# Fitting a helical minibinder to a TOBE domain

A surface of β-strands and loops poses a chemical problem: it mixes oily side chains, charges and backbone groups, and a binder must compensate for the water it displaces from each. Here the target is a TOBE domain-containing protein from a Kiritimatiellia bacterium, and the binder has 64 residues.

Target: MNFFTGTIEPAEGGLWFNEGGFRVRLSDELAARADAWSGKEVVFGIRPEDIADTLYVGNPAPDHCLKARVDVIEPMGAEVFIYFTTGRHSFVARMNTTEQAEVNQELSLIFSMKKAHLFHPETGARLA

Starting binder: SSEAERERAREALIERQRKIIEKAETPLEIFKLRAAAEKNVKDPKAGITILLIISERFDEIEAQ

The predicted pose of the binder on its target:
């Protein structure tokens, strides 16, 4: 699982996780758990398999997208693991070997926000 | 020989990290181990493997 430190931000009729270099809109379920955390620091979690390149996603939701630079590409059998950097965080995505990416390329990525997690920054417990 | 030395060093690093990670008992310890690995592990193959081990340990902690 990838972990990002950032803040919960009310905007556009919803709650967002603001990493500082990108922001993503929380699902209704996750927003309900984060309601008391508006303006506060949280830890956002997303698994490598829940990150995709928007190029290969039909009608990607803009509220779930971010830009990140490819740092390292590591083929591991039928899958490719890619290290990304946002400038603030490094993270790993697990992608299909049919996807084409190059080191130093900036990609538009989408998170599966229904698979996202929020944690307390001091205890690491899931937010209620 | 040089490649064989790098592979042995990689396996030793992974095994050392596995032993540290398996002792983690809280999500906060996992966050710290993840941050340390991102900062200090330079070999990409080792880095990915260590992050996957960290993720697995986190799931074990959460299941307790």

All structures here are predicted, and each outcome reflects a computed assessment of the interface rather than a measurement.

The binder's second and third helices face the target. Each candidate mutates the running best, initially the starting binder, and is compared with it.

## 1. What do two charged replacements, F31R+D59E, do?

The modelled interface deteriorates, and no reliable pose emerges. In helix 2, Phe31 lay against the target's Phe3, Val43, Phe119 and Gly124; in helix 3, Asp59 paired with target Arg47. Burying arginine in an oily patch may be costly, but neither mutation is tested alone.

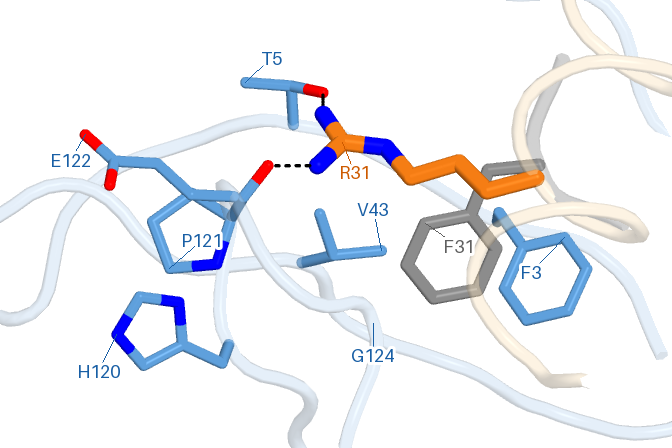
F31R near target Phe3 and Val43, with the old side chain gray, the new one orange and target residues blue. In every panel, a dashed line is a polar contact in that particular model; the discussion ignores those that don't recur across predictions.

## 2. How does a larger ring fare in F58W?

With tryptophan, the modelled interface deteriorates. Phe58, in helix 3, nestled against the target's Met1, Phe3 and Phe119. The candidate cannot be placed with confidence, perhaps because the double ring is too bulky here.

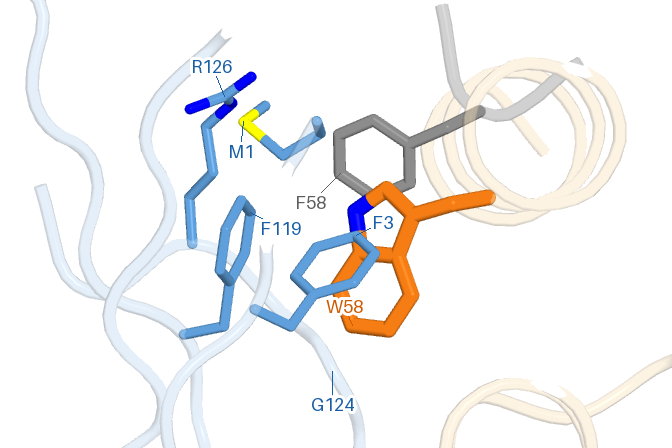
F58W beside target Met1, Phe3 and Phe119.

## 3. Does the kind of positive charge matter in K45R?

The modelled interface is essentially unchanged. Lys45, in helix 3, only grazed target Glu74, whereas arginine forms a salt bridge with it. Water may compete for this pairing, leaving little gain. Lysine stays.

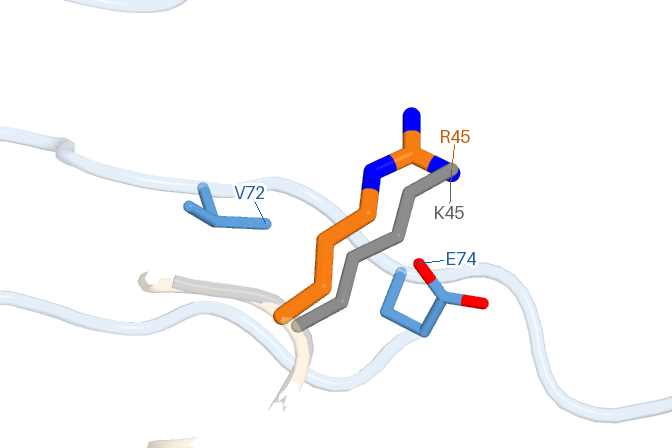
K45R near target Val72 and Glu74, with the old binder laid onto the new pose.

## 4. What does a hydroxyl bring in F31Y?

The modelled interface holds level. Tyrosine keeps the target's Phe3 and Val43 and hydrogen-bonds to its Thr5, but gives up Phe119 and Gly124. Gains and losses, here and elsewhere, apparently cancel. Phenylalanine stays.

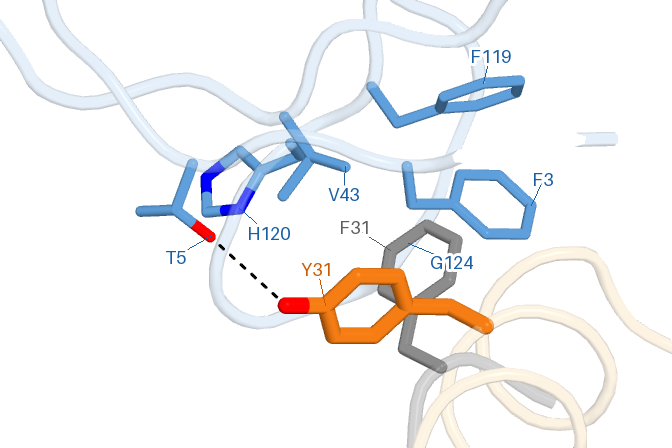
F31Y among target Phe3, Thr5, Val43 and Phe119.

## 5. What follows from R34K+I48F, one mutation in each contacting helix?

The modelled interface improves greatly, making this the running best. Ile48 touched only target Tyr83; phenylalanine spreads over Val72, Glu74, Phe81, Tyr83 and Val92, a broad strand surface that plausibly suits a flat ring.

In helix 2, Arg34 hydrogen-bonded to the target's backbone at Met1, while lysine does so at Phe3 and Ser90. Binder Glu38 also gains a hold on target His89 and Ser90. The credit belongs to the pair.

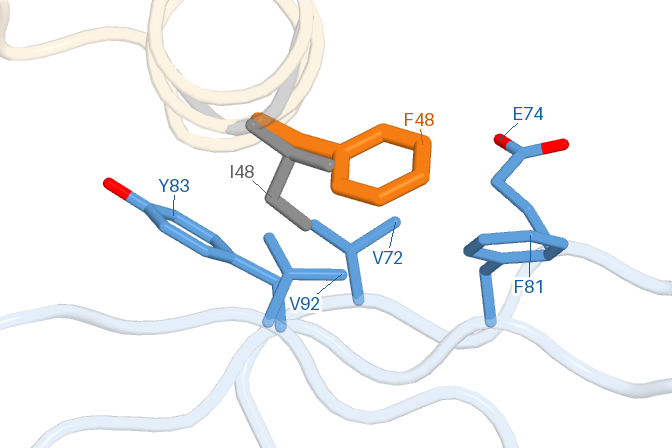
I48F with target Val72, Phe81, Tyr83 and Val92, the old binder laid onto the new pose.

## 6. What happens when G47L gives glycine a side chain?

The modelled interface deteriorates sharply, leaving no trustworthy pose. Gly47, in helix 3, just brushed target Tyr83. A faint contact need not mean spare room: glycine may be what lets the helix lie close.

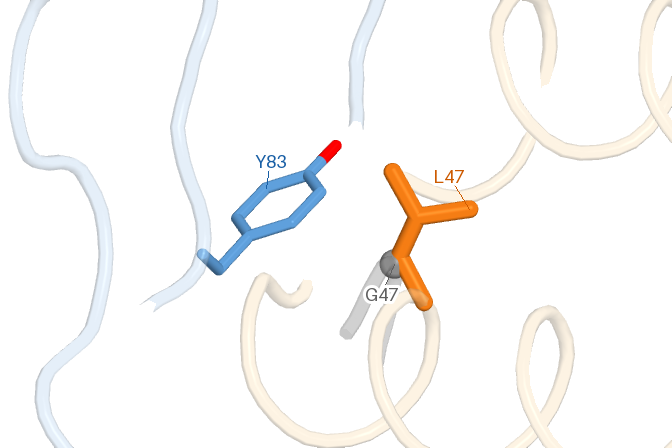
G47L beside target Tyr83.

## 7. And with a shorter branch, G47V?

Again the modelled interface deteriorates badly, with no dependable pose. Valine is smaller than leucine but branches near the backbone, so it too may crowd target Tyr83.

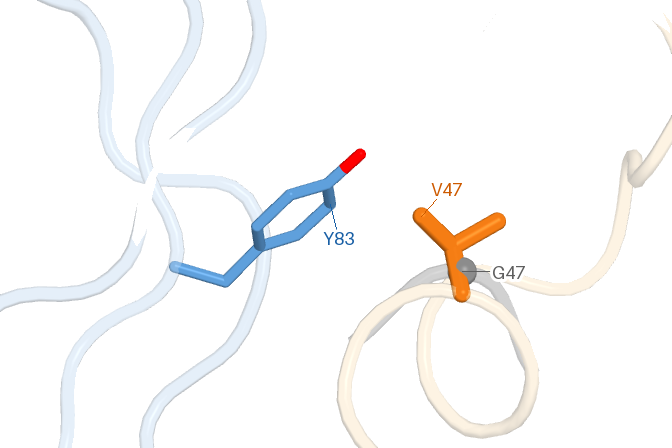
G47V beside target Tyr83.

## 8. How does a flexible chain compare with a ring in F58M?

The modelled interface deteriorates steeply. Methionine keeps the target's Met1 and Phe119 but loses Phe3, and contacts shift elsewhere. Together with the tryptophan result, this suggests that shape matters here as well as oiliness.

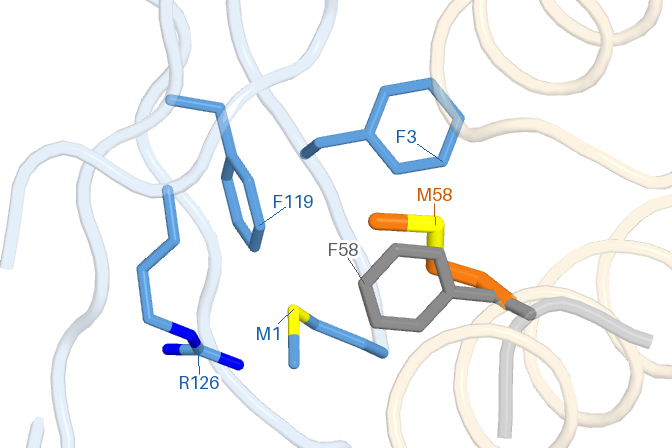
F58M near target Met1, Phe3 and Phe119.

## 9. What comes of F31K+L51F?

The modelled interface deteriorates severely, and the pose becomes uncertain. Lysine brings charge to the oily patch Phe31 covered. Phenylalanine adds bulk in helix 3, where Leu51 met the target's Tyr83, Phe91 and Val92. Either could be responsible.

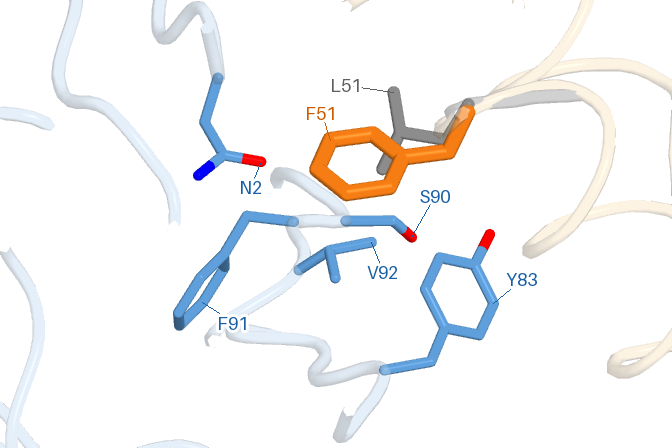
L51F near target Tyr83, Phe91 and Val92, with the variant laid onto the earlier design's pose.

## 10. How do the hydrophobic replacements E38I+L52F fare?

They make the modelled interface deteriorate heavily, with no credible pose. Glu38, in helix 2, rested on target His89 and hydrogen-bonded to the Ser90 backbone, which isoleucine's side chain cannot do. Leu52, in helix 3, touched target Val92. Their effects are not separated here.

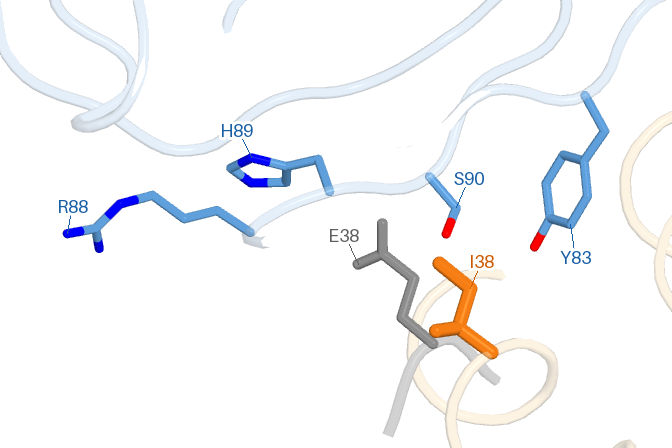
E38I near target Arg88, His89 and Ser90.

## 11. What is the effect of E38M+F58T?

A large one: the modelled interface deteriorates and no pose is convincing. Methionine lacks Glu38's polar tip, while threonine is probably too small to cover the target's Met1, Phe3 and Phe119 as Phe58 did. Both may contribute.

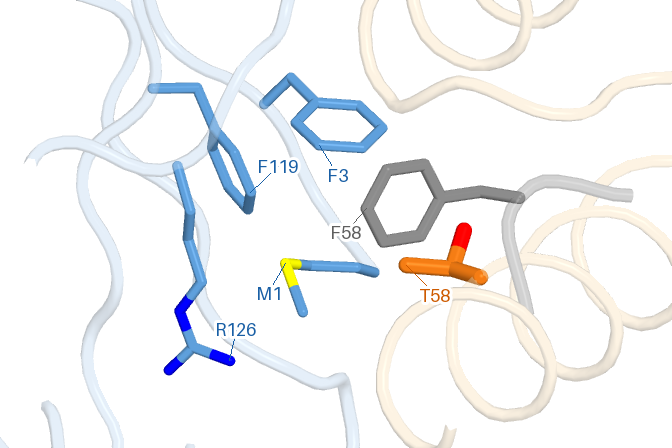
F58T near target Met1, Phe3 and Phe119.

## 12. What does trading charge for area do in E38W?

The modelled interface deteriorates greatly. Tryptophan lies along the target's Gly87, Arg88, His89 and Ser90, but the hydrogen bond to Ser90's backbone disappears. Wider contact seems a poor substitute for that polar link.

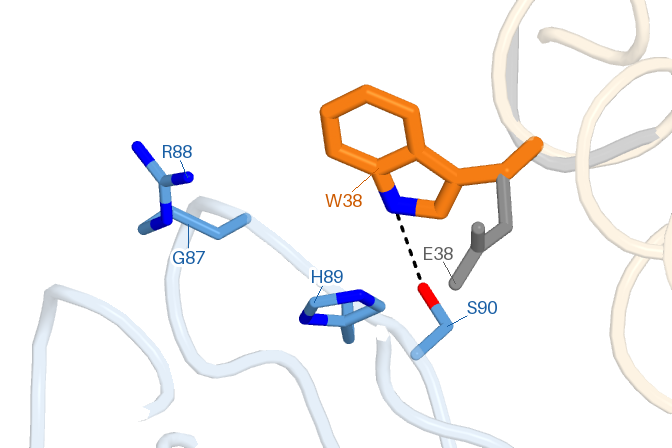
E38W along target Gly87, Arg88, His89 and Ser90.

## 13. What does L52F do alone?

By itself, it makes the modelled interface deteriorate sharply. Leucine touched target Val92, and phenylalanine meets Phe81 instead; the rigid ring may fit less well. This mutation could therefore have sufficed for the loss in candidate 10.

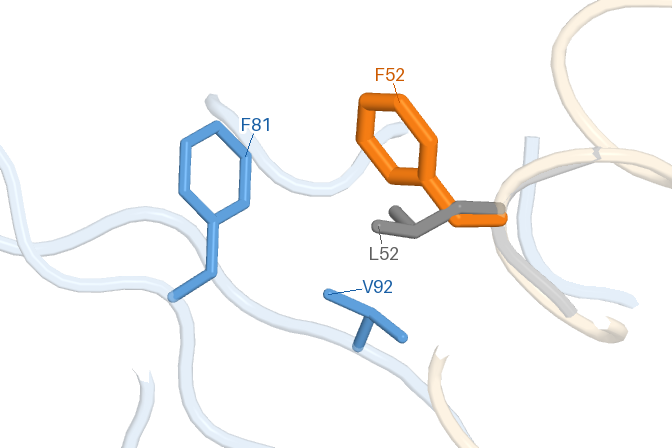
L52F with target Phe81 and Val92.

## 14. How does helix 2 respond to K34T+E38Y?

The modelled interface deteriorates. Thr34 touches target Phe3 but lacks lysine's backbone hydrogen bonds. Tyr38 exchanges glutamate's contacts for hydrogen bonds to the target's Asn2 and Val92 backbone, and packing against Tyr83, Ser90 and Phe91. Meanwhile, binder Phe48 loses target Glu74 and Tyr83, so the new contacts may disturb useful older ones.

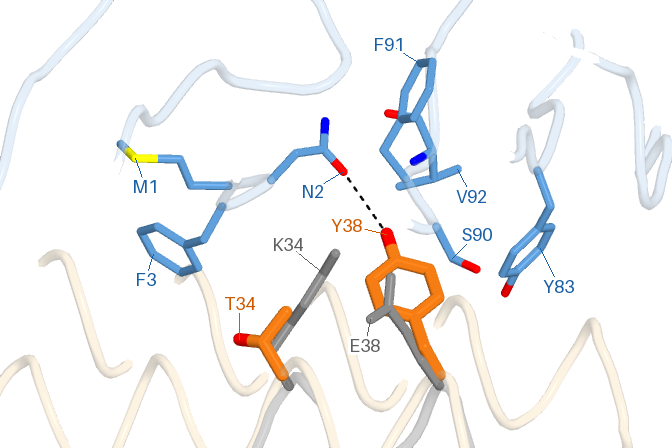
E38Y and K34T near target Asn2, Phe3, Ser90 and Val92, with the old binder laid onto the new pose.

## 15. How does helix 3 respond to K45S+L52P?

The modelled interface deteriorates drastically, and placement becomes unreliable. Lys45 only skimmed target Val72, while Leu52 leaned on Val92. Proline, which lacks the amide hydrogen a helix needs, is the likelier cause, though it is not tested alone.

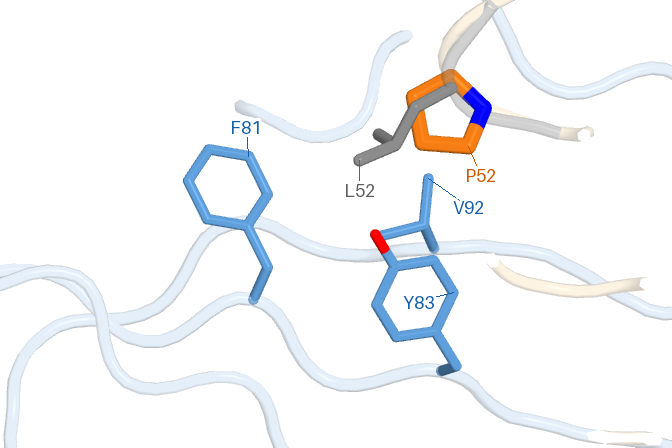
L52P near target Phe81, Tyr83 and Val92.

## 16. What results from P27K+G47L?

The modelled interface deteriorates severely, without a dependable pose. Pro27, in helix 2, sat against target Gly124. Since G47L alone caused a large loss, little can be concluded about the lysine.

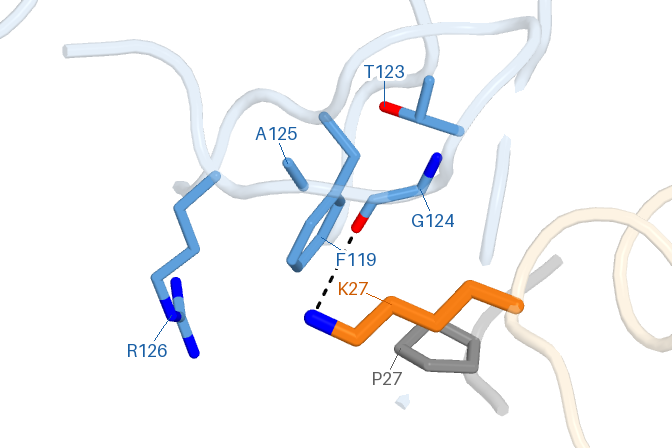
P27K near target Thr123, Gly124 and Arg126.

## 17. What does replacing a hydroxyl do in S55I?

The modelled interface improves greatly, and this becomes the running best. Ser55, in helix 3, touched target Met1 and hydrogen-bonded to its backbone. Isoleucine gives up the bond but packs against both Met1 and Val92. Filling this oily space appears to be worth more.

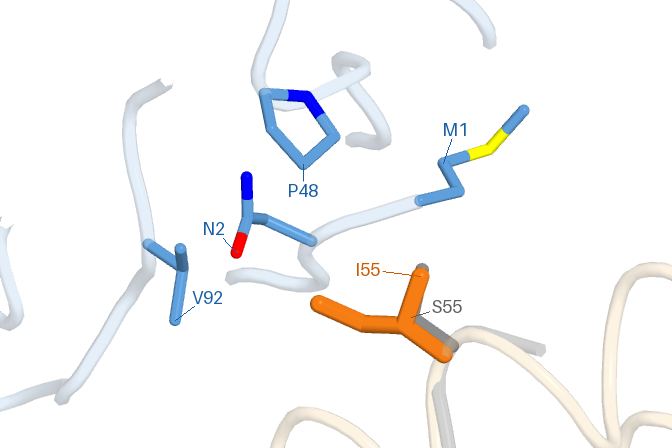
S55I with target Met1, Pro48 and Val92.

## 18. How does a compact side chain fare in F48V?

The modelled interface deteriorates markedly. Valine retains the target's Val72 and Tyr83 but loses Glu74, Phe81 and Val92, and binder Glu38 slips off target His89. This single mutation supports the idea that the ring's breadth matters.

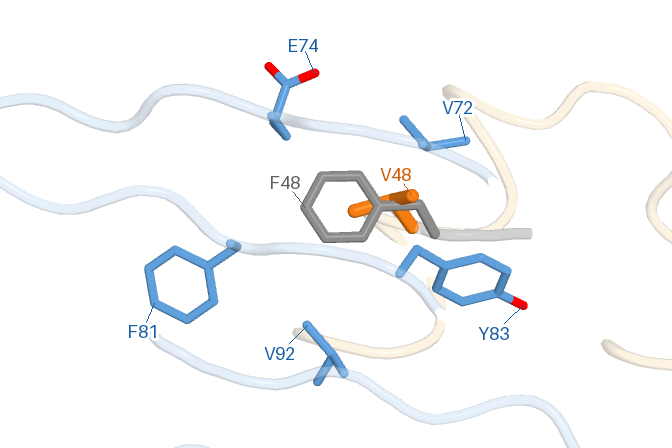
F48V among target Val72, Phe81, Tyr83 and Val92.

## 19. What does trimming leucine do in L51A?

The modelled interface improves, and the mutation is kept. Alanine still touches target Tyr83 but releases Phe91 and Val92, while binder Leu52 gains target Phe81. Less bulk may let the helix settle, though the contacts alone do not explain the gain.

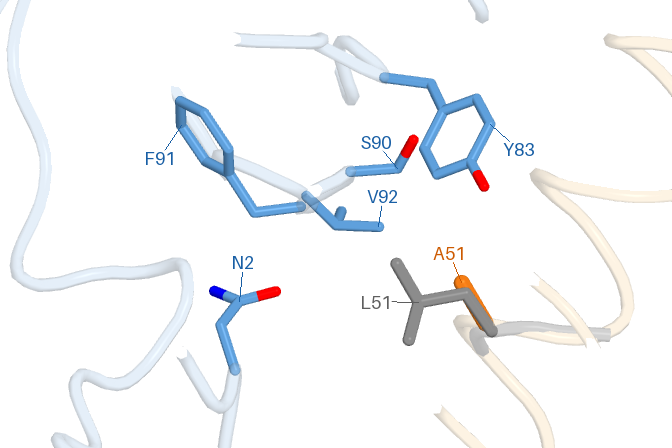
L51A near target Tyr83, Phe91 and Val92.

## What does this target want from a binder?

The overall best carries R34K+I48F+S55I+L51A. Its modelled interface improves greatly on the start and is predicted with confidence.

Final binder: SSEAERERAREALIERQRKIIEKAETPLEIFKLKAAAEKNVKDPKAGFTIALIIIERFDEIEAQ

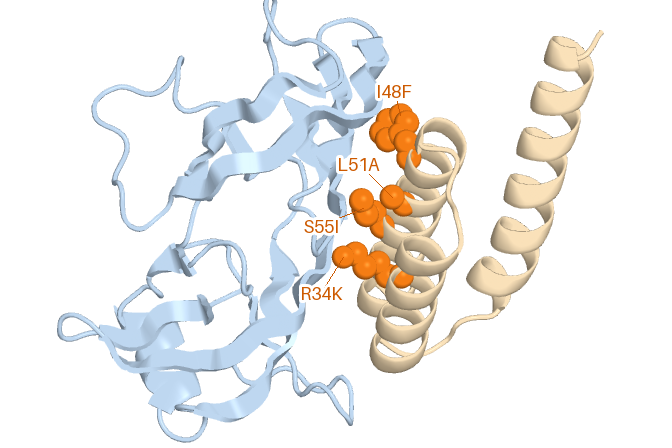
The final complex, with the target pale blue, the binder pale orange and side chains that differ from the start as orange spheres.

The predictions favor well-fitted hydrophobic side chains on two patches. Binder Phe31 and Phe58 cover the target's Phe3 and Phe119, with tyrosine tolerated at 31. Binder Phe48 spans the strands around target Phe81, Tyr83 and Val92, supported by Leu52, while Ile55 links target Val92 with Met1 and Pro48. Facing target Tyr83, the binder does best with small residues, Gly47 and Ala51.

Polar groups complete the fit. Binder Lys34 and Glu38 hydrogen-bond to the target's backbone, and Asp59 and Glu62 form salt bridges with its Arg47, Glu62 also reaching Arg126, although only Glu38 is tested alone.

The predictions argue against bulk at binder position 47, valine at 48, phenylalanine at 52, tryptophan at 38, and tryptophan or methionine at 58. Positive charge at 31 and proline at 52 also look unfavorable, on the weaker evidence of paired mutations.